Interviewer: What surface of the target does this antibody Fv cover?

Designer: A hydrophobic patch of isoleucines, valines and a phenylalanine, bordered by glutamates and an arginine, on the thiamine biosynthesis protein ThiS from Bacillaceae. Every structure and outcome here is computed, with no measurements behind it.

Interviewer: The target sequence is: MNLTINGKVIPLPEDVTSVRDVMMHFNLNQQVVIVEHNGEILNREHHDHQGIKNGDKLELVQFVGGG

The starting design is: VH: EVQLVESGGGLVQPGGSLRLSCAASGFTVSNQLMTWVRQAPGKGLEWVSVIYDELILQYADSVKGRFTISRHNSKNTLFLQMNSLRAEDTAVYYCARDKSLRTMGVWGQGTTVTVSS VL: DIQMTQSPSSLSASVGDRVTITCRASQSINNNLNWYQQKPGKAPKLLIFAATKLATGAPSRFSGSGSGTDFTLTISSLQPEDFATYYCQQGEQLPYYTFGQGTKLEIK

Here is the predicted structure of the unmutated complex.
């Protein structure tokens, strides 16, 4: 499976099927990361169920220095 | 339909405090990146603060330590607590949001803050 | 911080004219450049996003171009309702949104 993550095409294992799976693959802390899926902010409560498809675009954003 | 309505502006002396409110309808504030932008008389737009939640928020350097952004999910309302106000804080204050992180597609009408002795 | 510089600061043009406003970023912002229109006494309104994409409800006479550091807003045939101040805004360096200083368009 290939995703565009923060502007780069990234190959991922086929068992990575949700936004949560992507964040766990990169060892990201869901509490401090905002996810934009295909141009729209994804509610944190939906990270576990939001499926991903080959060619999807994700932006994984953490604000510098704060909050 | 999505709407934002600001309130709480007024005249205040330097060193004083005000709390601005932004009442949201047509969406839930807890699921959005919410932003305050201000505009001094005759000047351009200046970003002030942003909140996603209590862990993900930020302030412009010019207001850091004096302003506090918060939200009340049960009231579907965004707040900006402004303390230690200065003359340079005089502006129309807008709240704004979008479905995207990079844009501000929905704005309120603004509320005016005047800091003058 | 990314500085956004607009040019010109103001201009006057006639109905039907083609109008061009420019915006320059102090460093590359890729295509993360938005344009807003603000009429006197009103809130800003999103006009163009991602440098070139027309916002919902914006007239097709508005178009955006550019990438990297140099961006242009074009009005192909100026209408009386287009007199306003126009602002560019970068959305690359989150959460530090910065705006250009504005371009006031007056119609003669």
């Amino acid at each position: 499976m290939n995703l565009t993550i923060n502007g780069k095409v990234i190959p991922l294992p086929e068992d990575v099927t949700s936004v949560r799976d992507v964040m766990m693959h990169f060892n990201l802390n869901q509490q401090v990361v905002i996810v934009e899926h295909n141009g729209e902010i994804l509610n944190r409560e939906h990270h576990d169920h939001q499926g991903i498809k080959n060619g999807d675009k994700l932006e994984l954003v953490q604000f510098v220095g704060g909050g | 339909e999505v709407q934002l309505v600001e309130s709480g502006g007024g005249l205040v002396q330097p060193g004083g405090s005000l709390r601005l409110s932004c009442a949201a309808s047509g969406f839930t504030v807890s699921n959005q990146l919410m932003t305050w932008v201000r505009q001094a008389p005759g000047k351009g737009l200046e970003w002030v603060s942003v909140i996603y939640d209590e862990l993900i928020l930020q302030y412009a350097d010019s207001v850091k330590g004096r302003f506090t952004i918060s939200r009340h999910n049960s009231k579907n309302t965004l707040f900006l607590q402004m303390n230690s106000l200065r003359a340079e804080d005089t502006a129309v204050y807008y709240c704004a949001r979008d479905k995207s992180l990079r844009t501000m597609g929905v704005w309120g009408q603004g509320t005016t803050v005047t800091v003058s002795s | 911080d990314i500085q956004m510089t607009q040019s010109p600061s103001s201009l006057s043009a006639s109905v039907g004219d083609r109008v061009t406003i420019t915006c320059r970023a102090s460093q590359s912002i890729n295509n993360n450049l938005n344009w807003y229109q603000q009429k006197p006494g009103k809130a800003p309104k999103l006009l163009i996003f991602a440098a070139t994409k027309l916002a919902t409800g914006a007239p097709s006479r508005f178009s955006g171009s550019g990438s990297g550091t140099d961006f242009t807003l074009t009005i192909s045939s100026l209408q009386p309702e287009d007199f306003a101040t126009y602002y560019c805004q970068q959305g690359e360096q989150l959460p530090y949104y910065t705006f250009g200083q504005g371009t006031k368009l007056e119609i003669k």

How do they meet?

Designer: Numbering is sequential along each chain. HC and LC mark the binder's heavy and light chains, and unmarked residues are the target's. HC Tyr52, HC Ile56, HC Leu101 and LC Leu94 together cover Ile34, Ile41, Val61 and Phe63. At the rim, salt bridges join HC Asp53 to Arg44 and HC Arg102 to Glu59. Each design builds on the best so far, the reference, and is judged against it.

Interviewer: Does swapping HC Glu54 to Ser enhance affinity?

Designer: No, predicted affinity is diminished. This CDR-H2 glutamate has no steady target contact and the variant cannot be placed reliably, so contacts don't explain the loss.

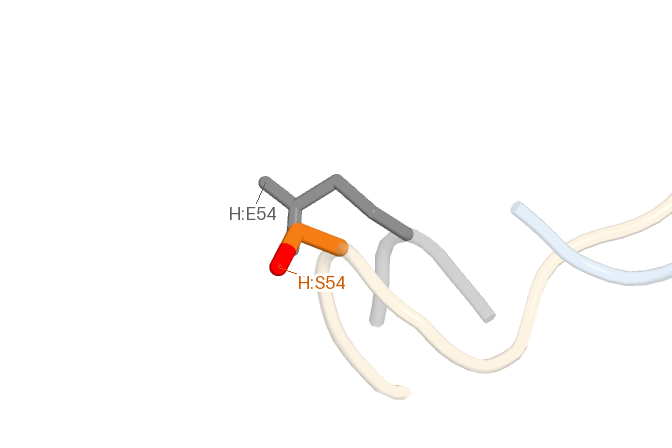
HC Glu54 to Ser, with the old side chain gray and the new orange; target residues, blue elsewhere, are too distant to appear. Here and below, any dashes link polar atoms that lie close in one sampled model; only those that persist from model to model count as bonds in the text.

Interviewer: What is the expected effect of LC Asn32 to Tyr?

Designer: It is expected to enhance binding. The CDR-L1 asparagine has no lasting contact, whereas tyrosine lies against Glu59 and hydrogen-bonds to it and to the backbone of Asn6 and Gly7. The longer side chain probably spans a gap. This becomes the reference.

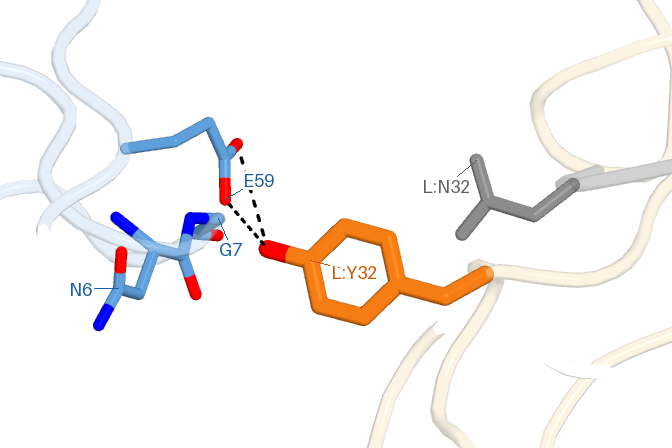
LC Asn32 to Tyr, with Asn6, Gly7 and Glu59.

Interviewer: How would you describe the impact of HC Asp53 to Ser, HC Ile56 to Tyr, HC Arg102 to Tyr and LC Tyr32 to Lys?

Designer: Strongly negative, the prediction says, with no dependable pose. The old residues supply two salt bridges, hydrophobic packing and the newly gained hydrogen bonds, so no single swap can be blamed.

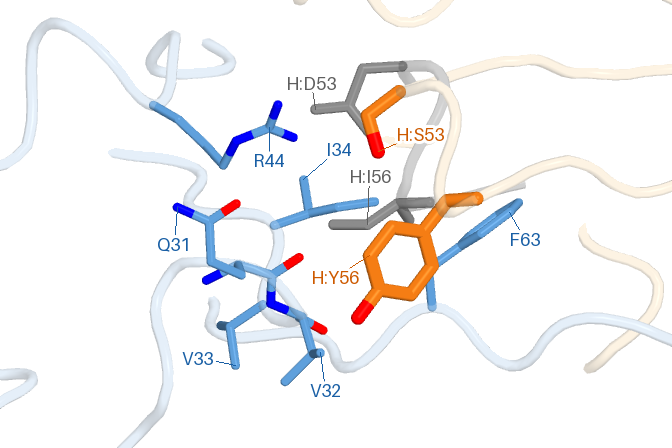
HC Ile56 to Tyr and HC Asp53 to Ser, with Val32, Ile34, Arg44 and Phe63.

Interviewer: Does HC Ser100 to Thr improve on the reference?

Designer: No, modelled binding is weaker. This CDR-H3 serine hydrogen-bonds to Glu36, while threonine only rests against Glu36 and Gly39. Neighbouring HC Lys99 also loses its backbone bond to Ile41, so the extra methyl may nudge this version of the loop.

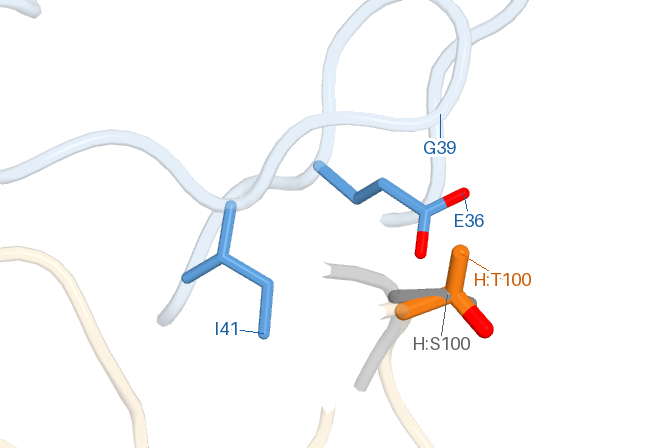
HC Ser100 to Thr, with Glu36, Gly39 and Ile41.

Interviewer: What should I expect from HC Leu33 to Ile?

Designer: Much weaker predicted binding. The CDR-H1 leucine sits against Ile41 and Phe63; with isoleucine, the binder docks differently and this position meets Lys8. Branching nearer the backbone may spoil the fit.

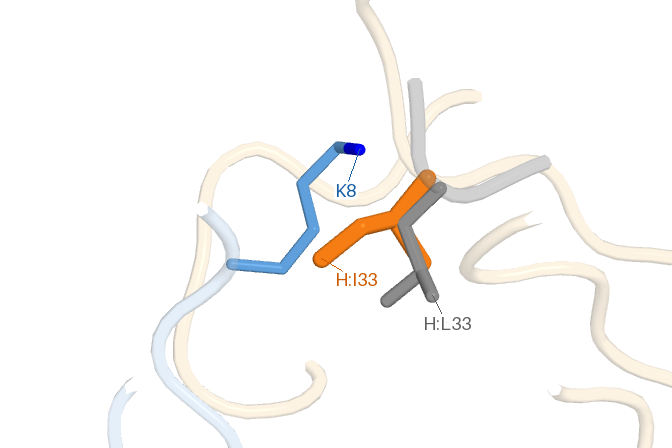
HC Leu33 to Ile, with Lys8 and the old binder laid onto the new pose.

Interviewer: What is the impact of HC Tyr59 to Trp, HC Ser100 to Tyr, LC Leu94 to Phe and LC Tyr96 to Ser?

Designer: Very negative, as modelled. LC Phe94 adds Ile34 to its packing, but HC Tyr100 trades the Glu36 hydrogen bond for packing, and HC Lys99 loses a salt bridge to Glu40. The other two new residues make no steady contact. Added bulk apparently doesn't compensate.

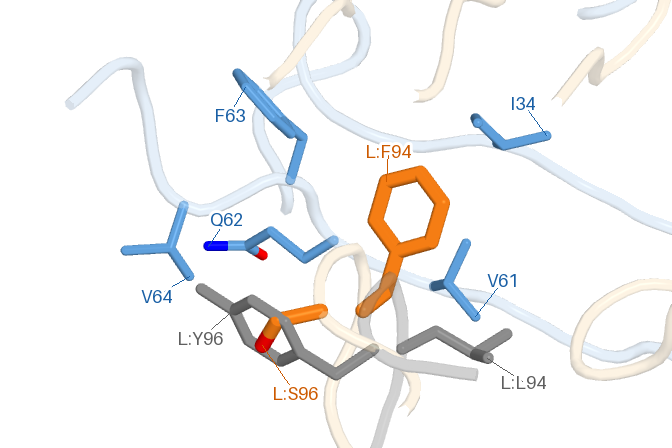
LC Leu94 to Phe and LC Tyr96 to Ser, with Ile34, Val61, Phe63 and Val64.

Interviewer: Do HC Val50 to Trp and HC Leu55 to Asp raise affinity?

Designer: No, computed affinity falls sharply. In CDR-H2, tryptophan reaches Ile34 as well as Phe63, and aspartate exchanges packing against Gln31 for a salt bridge to Arg44. However, HC Ile56 leaves Ile34 and LC Tyr32 loses some contacts, suggesting that the gains displace existing interactions.

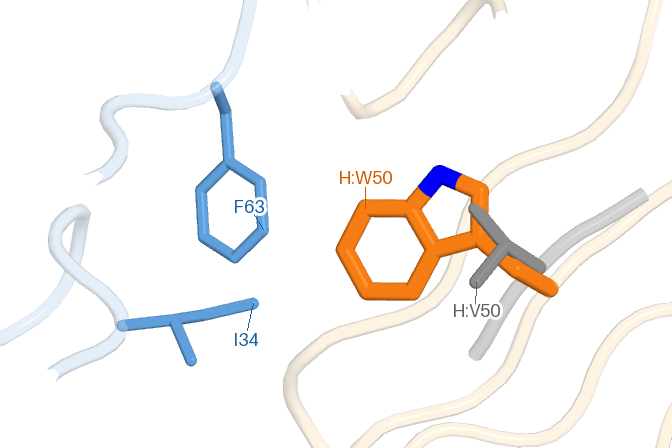
HC Val50 to Trp, with Ile34 and Phe63.

Interviewer: What effect is expected from HC Gln32 to Asn with LC Pro95 to Tyr?

Designer: They are expected to diminish binding greatly. The CDR-H1 swap removes a faint contact with Asn43, while the CDR-L3 tyrosine meets Phe63 as proline does. Elsewhere, HC Asn31, HC Val50 and HC Ser100 lose contacts, perhaps because the loops shift.

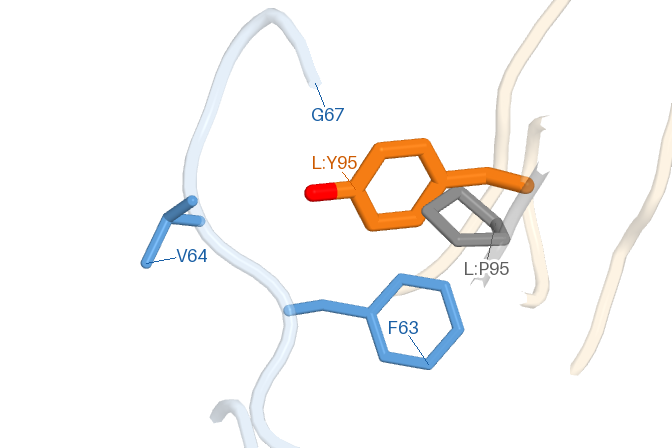
LC Pro95 to Tyr, with Phe63, Val64 and Gly67.

Interviewer: How would you rate HC Ser30 to Lys, HC Asp53 to Gly, HC Lys99 to Ser and LC Pro95 to Val?

Designer: Heavily negative, by prediction, and no reliable pose emerges. The salt-bridge partners of Arg44 and Glu40 both disappear, which may contribute, but the swaps can't be separated.

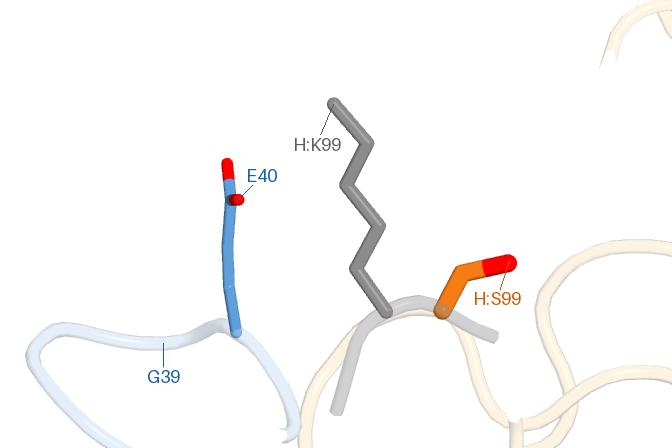
HC Lys99 to Ser, with Gly39 and Glu40, the variant laid onto the reference pose.

Interviewer: Does HC Lys99 to Val alone enhance affinity?

Designer: No, predicted affinity is far lower. Lysine pairs with Glu40 and shares a backbone hydrogen bond with Ile41, whereas valine merely grazes Gly39. HC Ser100 also loses its bond to Glu36, so the branched side chain may distort CDR-H3.

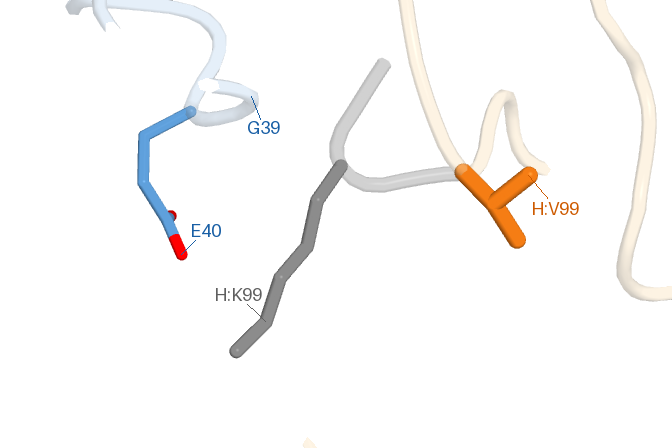
HC Lys99 to Val, with Gly39 and Glu40.

Interviewer: And the expected effect of HC Asp53 to Tyr?

Designer: A large drop in computed binding, with no trustworthy pose. Tyrosine is bulky and uncharged, so losing the salt bridge to Arg44 is a plausible cause.

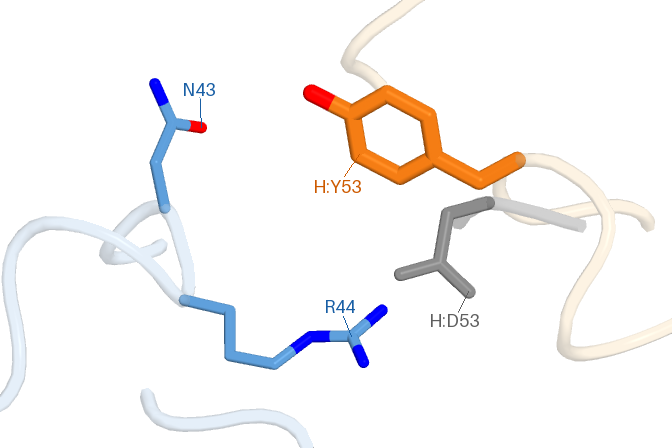
HC Asp53 to Tyr, with Asn43 and Arg44.

Interviewer: What impact do HC Thr28 to Pro and HC Asp98 to His have?

Designer: Positive, according to the prediction. HC Asp98 only brushes Ile41, and neither new residue contacts the target steadily. HC Leu101 gains packing against Glu59, while HC Lys99 lets go of Glu40 and Ile41. These contacts don't readily explain the gain. Both swaps enter the reference.

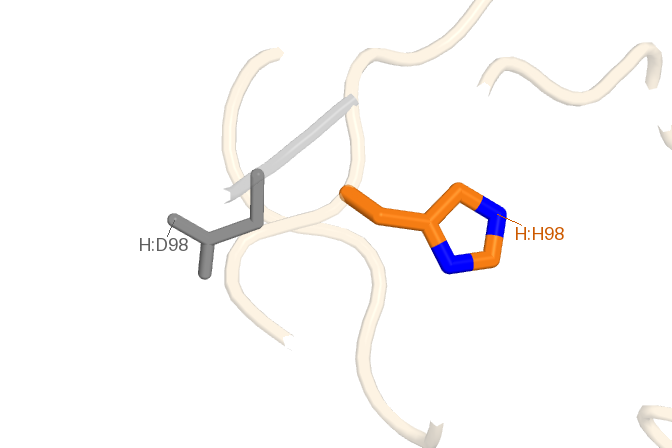
HC Asp98 to His, with no target residue near enough to draw.

Interviewer: Is affinity enhanced by HC Ser30 to Asn, LC Leu94 to Thr, LC Pro95 to Arg and LC Tyr96 to Arg?

Designer: No, it is predicted to be greatly diminished. LC Thr94 keeps Val61 but loses Phe63, all three CDR-L3 positions lose Val64, and the HC swap drops a marginal contact with Asn43. Polar and charged groups probably suit this hydrophobic stretch poorly.

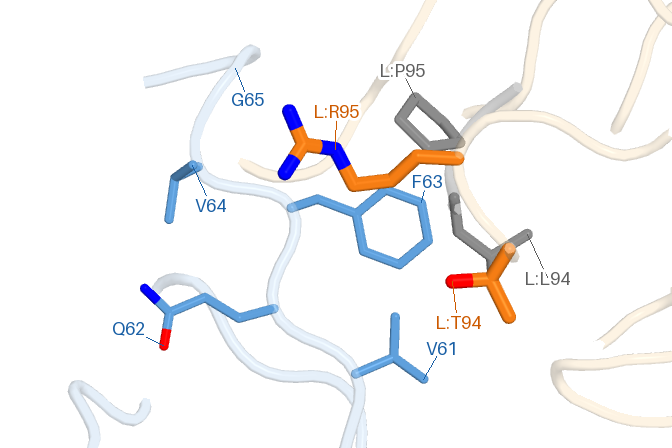
LC Leu94 to Thr and LC Pro95 to Arg, with Val61, Phe63 and Val64.

Interviewer: What do you expect from HC Lys99 to Gln?

Designer: Essentially no effect on predicted binding, so the reference stays. Both residues just skim Gly39. With the Glu40 salt bridge already gone, the charge seems dispensable.

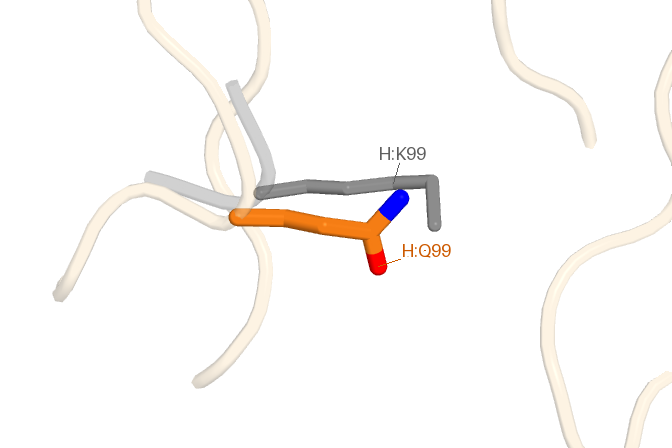
HC Lys99 to Gln, with no target residue close enough to show.

Interviewer: How would you describe the impact of HC Val50 to Leu, HC Tyr52 to Phe, HC Lys99 to Gln and HC Ser100 to Thr?

Designer: Positive, as computed, and all four are kept. HC Phe52 still covers Ile34 and Ile41, without tyrosine's hydrogen bonds to the backbone of Leu42 and Arg44. HC Leu50 eases off Phe63, and both CDR-H3 positions remain in light contact. Elsewhere, HC Leu33 gains Ile34, HC Leu55 gains Gln31 and HC Gln58 gains Phe63, while CDR-L3 releases Val64. Repacking may explain the gain, but no single swap earns the credit.

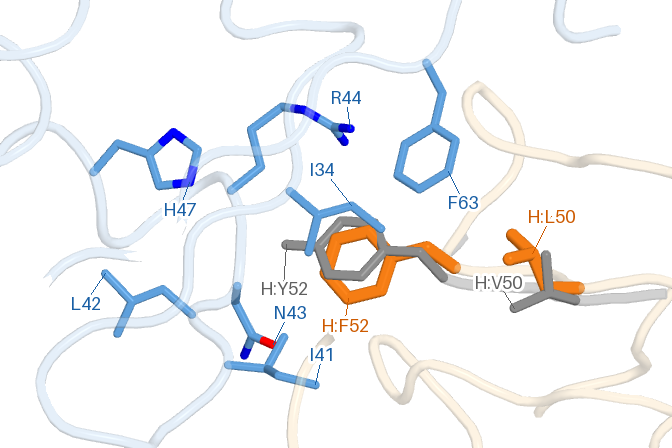
HC Tyr52 to Phe and HC Val50 to Leu, with Ile34, Ile41, Leu42, Arg44 and Phe63.

Interviewer: Which design is best overall?

Designer: That last one, predicted to bind far better than the start, with a confidently modelled interface. It carries LC Tyr32 and, on HC, Pro28, Leu50, Phe52, His98, Gln99 and Thr100.

Its sequence is: VH: EVQLVESGGGLVQPGGSLRLSCAASGFPVSNQLMTWVRQAPGKGLEWVSLIFDELILQYADSVKGRFTISRHNSKNTLFLQMNSLRAEDTAVYYCARHQTLRTMGVWGQGTTVTVSS VL: DIQMTQSPSSLSASVGDRVTITCRASQSINNYLNWYQQKPGKAPKLLIFAATKLATGAPSRFSGSGSGTDFTLTISSLQPEDFATYYCQQGEQLPYYTFGQGTKLEIK

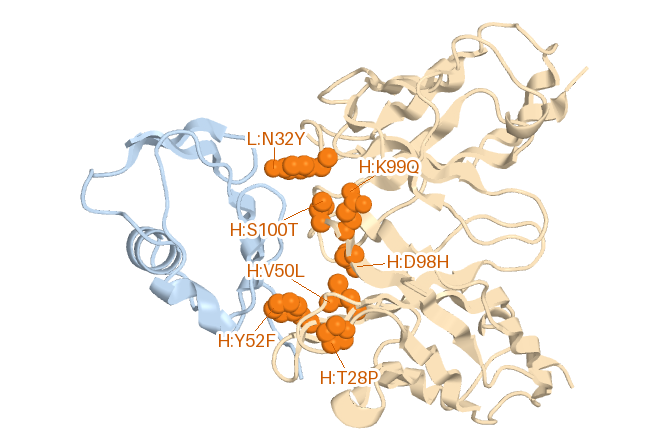
The final complex, with the target pale blue, the binder pale orange and side chains changed from the start as orange spheres.

Interviewer: So what does this target want from a binder?

Designer: The predictions favor hydrophobic cover over Ile34, Ile41, Val61 and Phe63, supplied by HC Leu33, HC Phe52, HC Ile56, HC Leu101, LC Leu94 and LC Pro95. At the rim, they favor acidic HC Asp53 opposite Arg44, basic HC Arg102 opposite Glu59, and the hydrogen-bonding aromatic LC Tyr32 beside Asn6, Gly7 and Glu59.

They disfavor replacing HC Asp53, and branching near the backbone as in HC Ile33 or HC Val99. HC Thr100 depends on context, losing alone but appearing in the best combination. Larger aromatics over the patch and arginines in CDR-L3 also look best avoided, though that evidence comes only from combined swaps.